# Interface mutations in a nanobody designed against a HigA family antidote protein

The target was a bacterial addiction module antidote protein of the HigA family.

Target sequence: MSKSSTTTNGPVNRLPPVHPGEVLREELKERGLTASALSRALDVPVTRVTDVLNGRRGVTADTALRLARFFGGSPQFWLNLQQSHDLKVAEAKAGDVIRKRVRPAA

Starting nanobody, numbered sequentially along the chain: QVQLVESGGGPVEAGGSLRLSCAASGRTDKIKSTAWFRQAPGKEREFLSVLTNYGDLLSIADSVKGRFTMSRDPAKITVYLQMNGLKPEDTAVYYCAARETFSMYRIRNPDGYDDWGQGTQVTVSS

Predicted structure:
Amino acid sequence: MSKSSTTTNGPVNRLPPVHPGEVLREELKERGLTASALSRALDVPVTRVTDVLNGRRGVTADTALRLARFFGGSPQFWLNLQQSHDLKVAEAKAGDVIRKRVRPAA
Amino acid sequence: QVQLVESGGGPVEAGGSLRLSCAASGRTDKIKSTAWFRQAPGKEREFLSVLTNYGDLLSIADSVKGRFTMSRDPAKITVYLQMNGLKPEDTAVYYCAARETFSMYRIRNPDGYDDWGQGTQVTVSS
């Protein structure tokens, strides 16, 4: 607890960015499932599934609950993937500007 | 290329507790999840629990739910299995195993894991 993740040098998640759609695509491939079959299993429109697979839509809490129910595991797994991806995208887009313009509190 | 080493096994009295460790080395950047299995004499390897490299619990066997807890040290490539309320039926060789995928497919099946430790013996006496 004492060496918090708030330091720039601390134990930061240095794992490569993992897009939730890529993980979902791998899951479908391993199981031989189509996007259409998954959409029926999750009780959602197929476009929700295909948009996630193609990176056009993030994994929401609702989608995470349905994925965890169907595949097992926890919804937190999918939400953590989404958070990690979003943070890395935001860092790449605005990280330098943020470091320059936002000072740590005293 | 991933090496896994279990430790922390040994004899323990029924009702006792034990913490197992799984240390990883080599190409540890490839590890996406780590699981514990066990194998009692004359039985097949039994899935116990699996944790992602983010620390998310993906699955746990009903037989140990509430008694066994997985955790990881975010500063090290080390995964733990805390075993409480141990029973003689928990006597087994305990193995850690690692996967290079986040897929849930075959995650409870030993065949879904390519990287294995050598195991650590846990013996629970009455």

All structures and binding outcomes described here were computed rather than measured.

## CDR2 and CDR3 contacts with the target helices

The first variant was Y54V/Y105R. Binder Y54, in CDR2, had touched target L15, L81 and S84, while Y105, in CDR3, lay against target E30 and R31 and hydrogen-bonded through its backbone to E27. Introduced into the starting design, the mutations produced a large loss in predicted binding. No reliable complex emerged, possibly because two broad aromatic surfaces were gone. The starting design remained the parent sequence, the best design so far and the basis for further mutation.

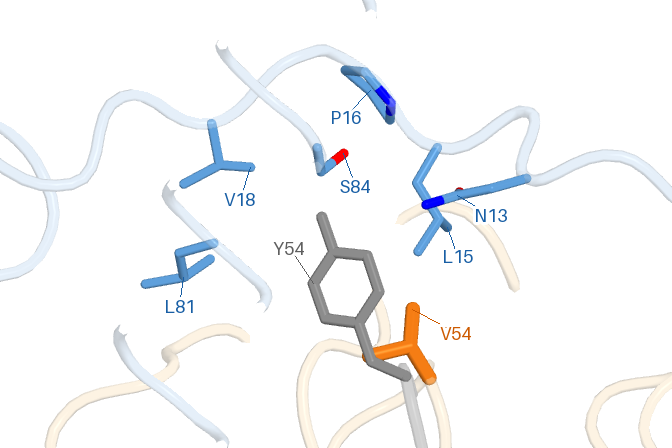
Y54V overlaid on the parent pose, with the old side chain gray, the new one orange, and target residues including L15, L81 and S84 blue. Throughout, dashed lines are the polar contacts of just the one model drawn; some don't hold up in repeat predictions, and the text doesn't count them.

D56M/S103R replaced CDR2 residue D56, which touched target F77 and hydrogen-bonded to N80, and CDR3 residue S103, which hydrogen-bonded to target E27. Once the pair was introduced, the modelled interaction weakened sharply. The binder could not be placed with confidence. Arginine may have been too bulky for the serine site, despite the nearby negative charge.

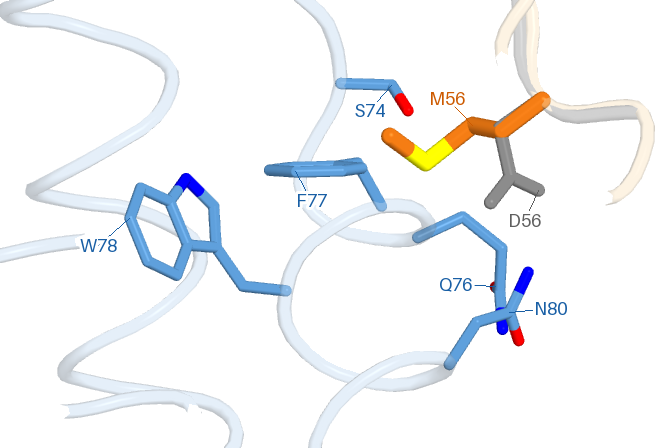
D56M overlaid on the parent pose near target F77 and N80.

D56L/Y105R altered the aspartate beside target F77 and N80 and the tyrosine beside target E30 and R31. Bearing these substitutions, the binder was predicted to bind less strongly. Its placement was uncertain, although repulsion between the new arginine and target R31 was one plausible cause.

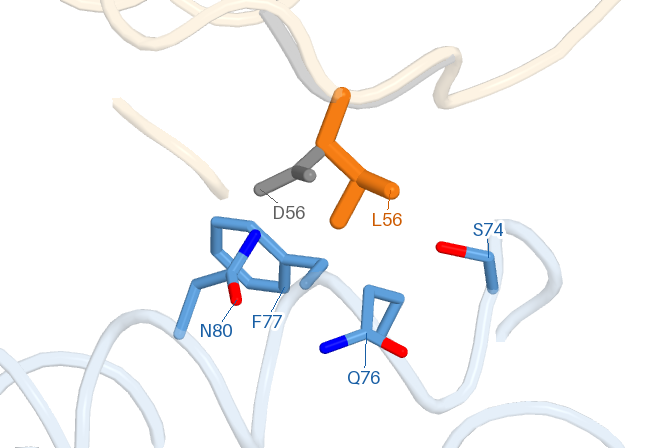
D56L overlaid on the parent pose near target Q76, F77 and N80.

F102H/Y105A changed two CDR3 rings: F102, which contacted target V18, V23 and F77, and Y105, which covered target E30 and R31. Predicted binding worsened greatly, and no dependable pose was found. Histidine probably suited the nonpolar patch poorly, while alanine offered little surface in place of tyrosine.

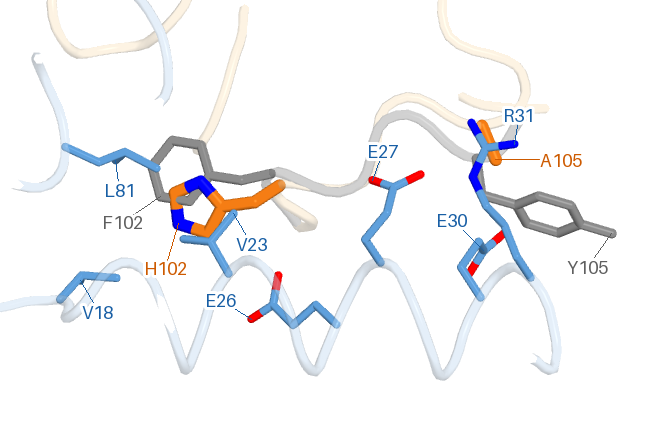
F102H and Y105A with target V18, V23, E30 and R31.

L58M/F102L exchanged the same phenylalanine along with CDR2 residue L58, which touched target F77 and shared a backbone hydrogen bond with G73. Computed binding stayed about level, and the pair was not kept. M58 retained the F77 contact without the hydrogen bond, and L102 touched only target V23. Contacts from binder D56 to target F77 and from binder M104 to target G72 also lapsed. Preserving hydrophobic character may have made these losses tolerable.

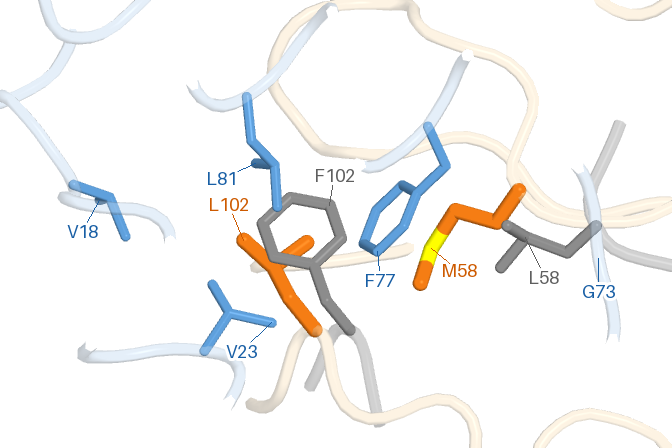
F102L and L58M with target V18, V23, G73 and F77.

## The surfaces around target F77 and E27

T52F/Y54K replaced CDR2 residue T52, which rested on target F77, and the tyrosine adjoining target L15, L81 and S84. In the parent sequence, it produced essentially no net change in predicted binding. The binder shifted, with F52 still on F77. K54 touched target L15 and V18 and hydrogen-bonded to the backbone of L15 and P16, but approached the like-charged K88. Binder G55 and L57 took over contacts with target N80 and F77 from D56 and L58, so gains and losses may have cancelled.

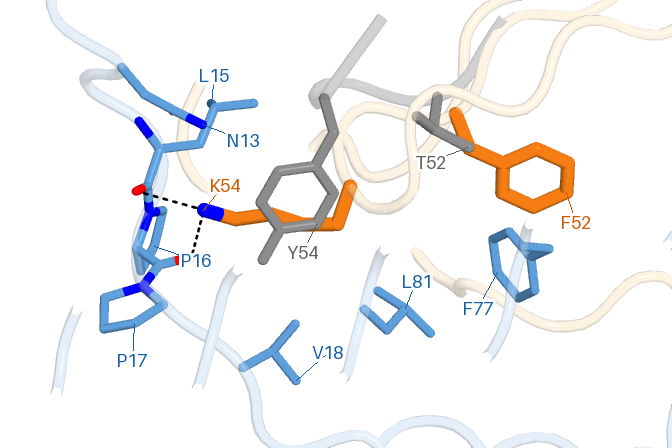
Y54K and T52F near target L15, P16, V18 and F77, with the parent overlaid on the new pose.

Y54H/S103D changed that tyrosine again, together with the serine bonded to target E27. With both introduced, the predicted interaction became far weaker. No trustworthy arrangement was obtained. Aspartate would have set a negative charge beside E27, a likely penalty, although histidine may also have contributed.

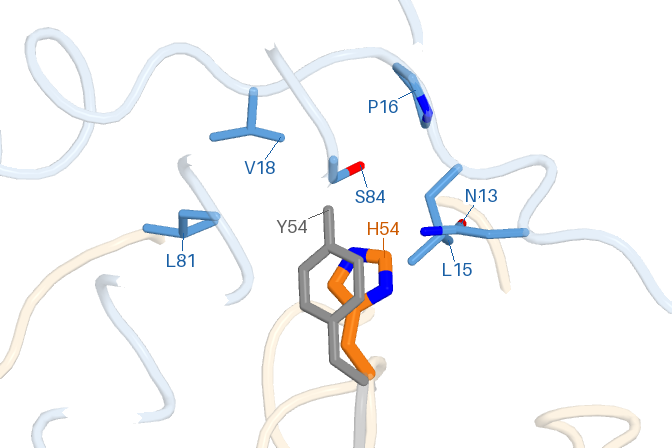
Y54H overlaid on the parent pose near target L15, L81 and S84.

D56R/Y105S replaced the side chains facing target F77 and N80 and target E30 and R31, respectively. The resulting binder was expected to bind much less strongly. Its contacts could not be assigned, but serine was presumably too small to reproduce the tyrosine packing. The effect of arginine could not be separated.

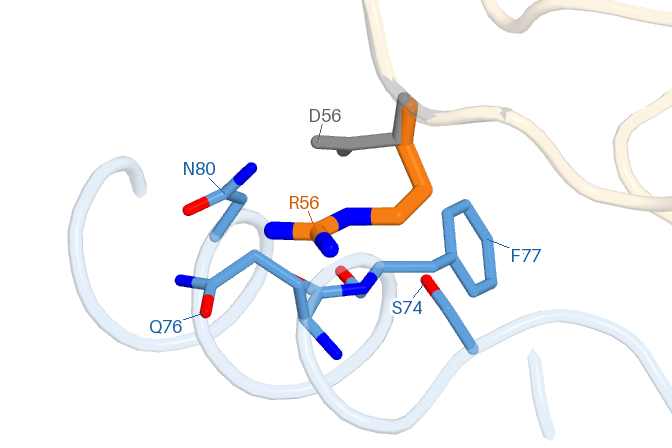
D56R overlaid on the parent pose near target Q76, F77 and N80.

Y54F/D56M removed the hydroxyl from the ring near target L15, L81 and S84, and the carboxylate bonded to target N80. Predicted binding held at roughly the parent level. In a shifted pose, F54 met target F77 and N80, M56 met Q76 and F77, and binder N53 left target L15. This tolerance suggested that S103R had been the greater liability in D56M/S103R.

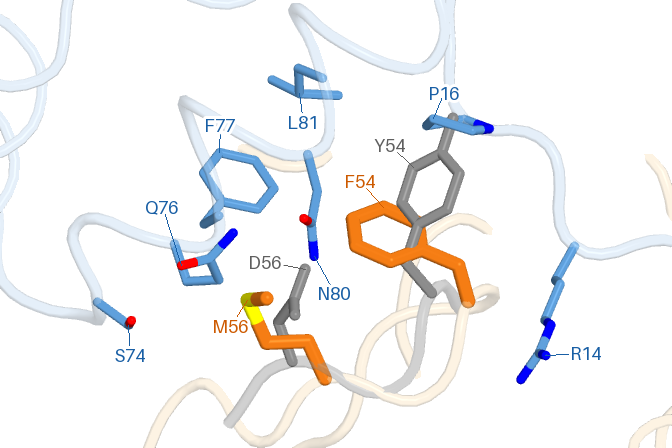
Y54F and D56M with target Q76, F77, N80 and L81.

T52G/T101E altered the threonine touching target F77 and the CDR3 threonine hydrogen-bonded to target E26. Computed binding went down steeply, leaving no well-defined complex. Glutamate may have been repelled by E26, and glycine may have loosened CDR2 while giving up a contact.

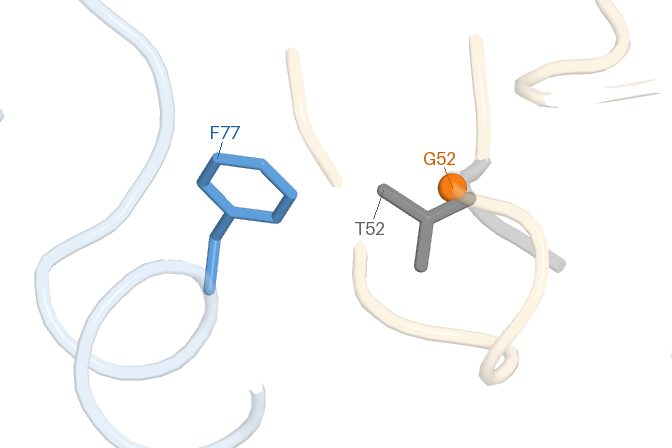
T52G overlaid on the parent pose beside target F77.

S103D/Y105F changed both the serine bonded to target E27 and the ring against target E30 and R31. Introduced into the parent sequence, still the starting design, it produced a large predicted loss in binding. The model settled on no reliable pose. Because phenylalanine preserved the ring and both S103D variants fared badly, repulsion from E27 was the likelier explanation.

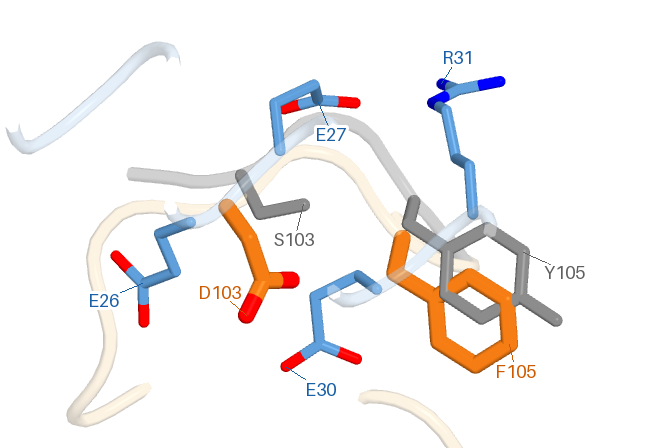
S103D and Y105F overlaid on the parent pose near target E26, E27, E30 and R31.

## Contacts near target L81 and the G72 loop

Y54F/I107S combined a mutation at the tyrosine touching target L15, L81 and S84 with one at CDR3 residue I107, which had no persistent target contact. Once it was introduced, the modelled interaction strengthened, and the variant became the parent sequence. The binder repositioned, placing F54 against target V18 and L81, while S107 still made no lasting contact. Binder T101, F102 and S103 gained packing with target E30, E26 and E27, respectively. Binder N53 lost target L15, F102 lost F77, and D56 lost its hydrogen bond to N80. Closer seating of CDR3 may have helped, but neither mutation was tested alone.

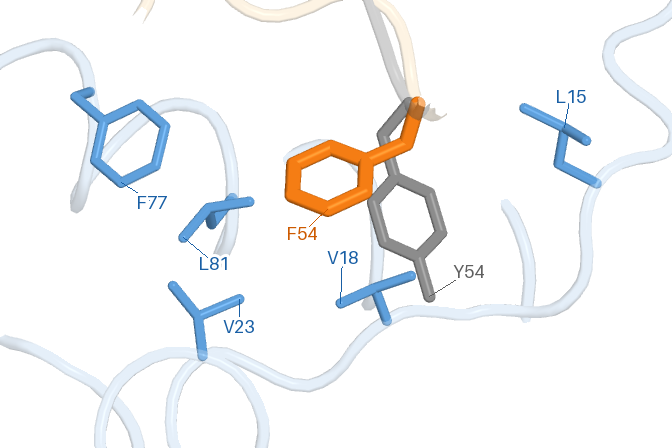
Y54F near target L15, V18 and L81, with the previous binder overlaid on the new pose.

D56V/M104Q replaced the aspartate, now touching only target F77, and CDR3 residue M104, which contacted target G73 and F77 and bonded through its backbone to E27. Bearing these substitutions, the binder was predicted to bind more strongly, and both were carried forward. V56 reached target F77, N80 and L81, while Q104 kept the E27 bond and added one to the backbone of target G72. Binder K32 and F102 gained contacts with target E26, and T52 left F77. Valine plausibly suited this largely nonpolar surface better than an aspartate lacking its hydrogen bond, though glutamine may have shared the credit.

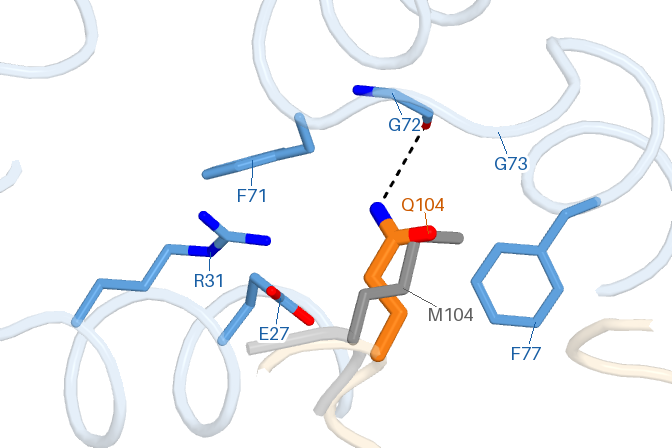
M104Q with target E27, G72, G73 and F77.

## Packing around target F77 and the V23 to R31 helix

L58E/Y105W altered the leucine on target F77 and the tyrosine on target E30 and R31. Predicted binding held about steady, and the parent sequence was retained. Both new side chains kept those partners, although position 105 lost its backbone bond to target E27. Tryptophan apparently supplied an adequate aromatic face, and the methylenes of glutamate may have substituted for leucine.

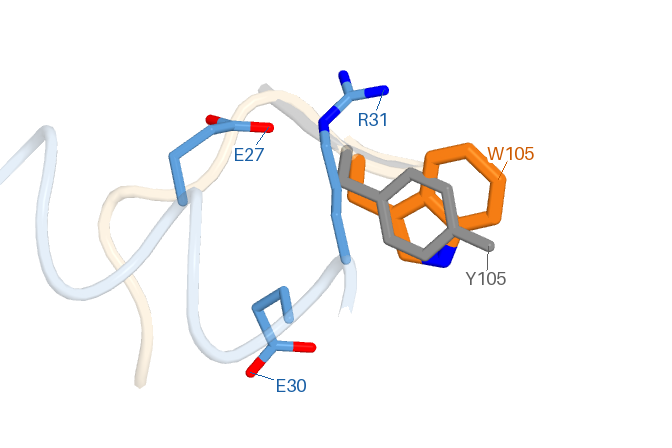
Y105W with target E27, E30 and R31.

L58M/F102L was then introduced into the current parent sequence, where L58 touched target F77 and F102 contacted target V18, E22, V23 and E26. Computed binding went up, and the pair was kept. M58 stayed on F77, and L102 retained V23 and E26, including a backbone hydrogen bond to the latter. Binder K32 and T101 lost packing with target E26 and E30, respectively, so the contacts did not explain the gain. The same pair had earlier been neutral, suggesting that its effect depended on the intervening mutations.

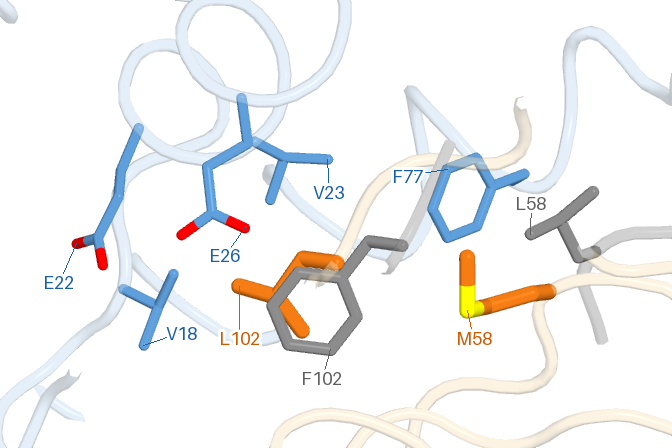
F102L and L58M with target V18, E22, V23, E26 and F77.

M58L/Q104M restored two starting residues at positions that both touched target F77, with Q104 also bonded through its backbone to target E27. Introduced into the parent sequence, it produced a loss in predicted binding and was discarded. These contacts all persisted, and M104 additionally reached target W78, leaving the loss without an evident structural cause.

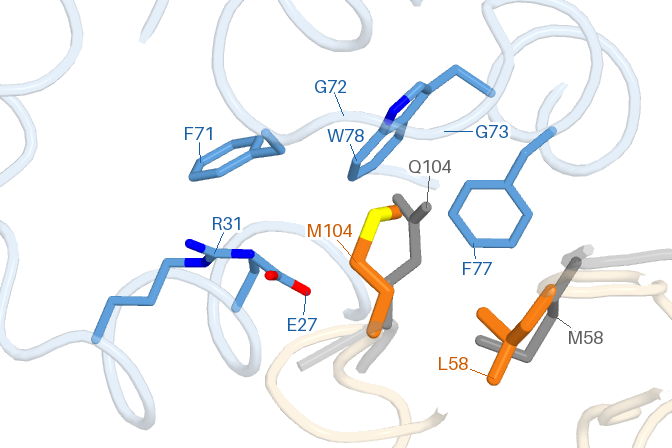
Q104M and M58L with target E27, G72, F77 and W78.

## The complete interface

The best design carried Y54F/D56V/L58M/F102L/M104Q/I107S. Its predicted binding was far better than that of the starting nanobody, and its interface was modelled with confidence.

Final sequence: QVQLVESGGGPVEAGGSLRLSCAASGRTDKIKSTAWFRQAPGKEREFLSVLTNFGVLMSIADSVKGRFTMSRDPAKITVYLQMNGLKPEDTAVYYCAARETLSQYRSRNPDGYDDWGQGTQVTVSS

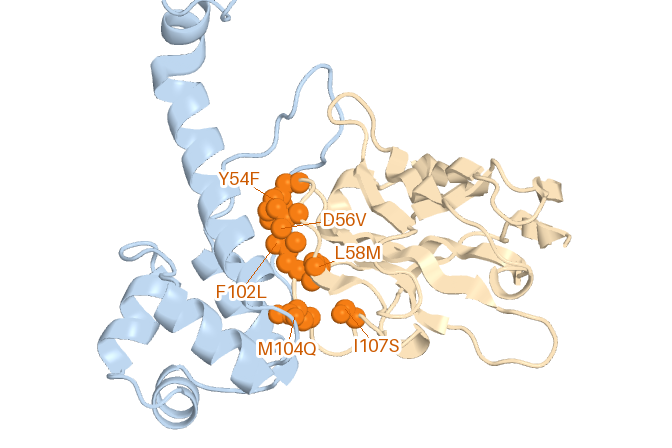
The final complex, with the target pale blue, the binder pale orange and side chains that differ from the start shown as orange spheres.

The predictions favored a nonpolar CDR2 face over target V18, F77 and L81, with phenylalanine at binder position 54, valine at 56 and methionine at 58. In CDR3, they favored a hydrophobic residue at 102 against target V23, flanked by small hydroxyl residues at 101 and 103 that hydrogen-bonded to target E26 and E27. Glutamine at 104 beside target F77 and a large aromatic residue at 105 across target E30 and R31 completed this surface, supported by backbone bonds to E27 and a salt bridge from binder K32 to target E26.

The predictions disfavored variants with acidic residues at 101 or 103, arginine at 103, histidine at 102, or small or basic residues at 105. Because mutations came in pairs, these preferences remained inferences, best supported in the combinations tested.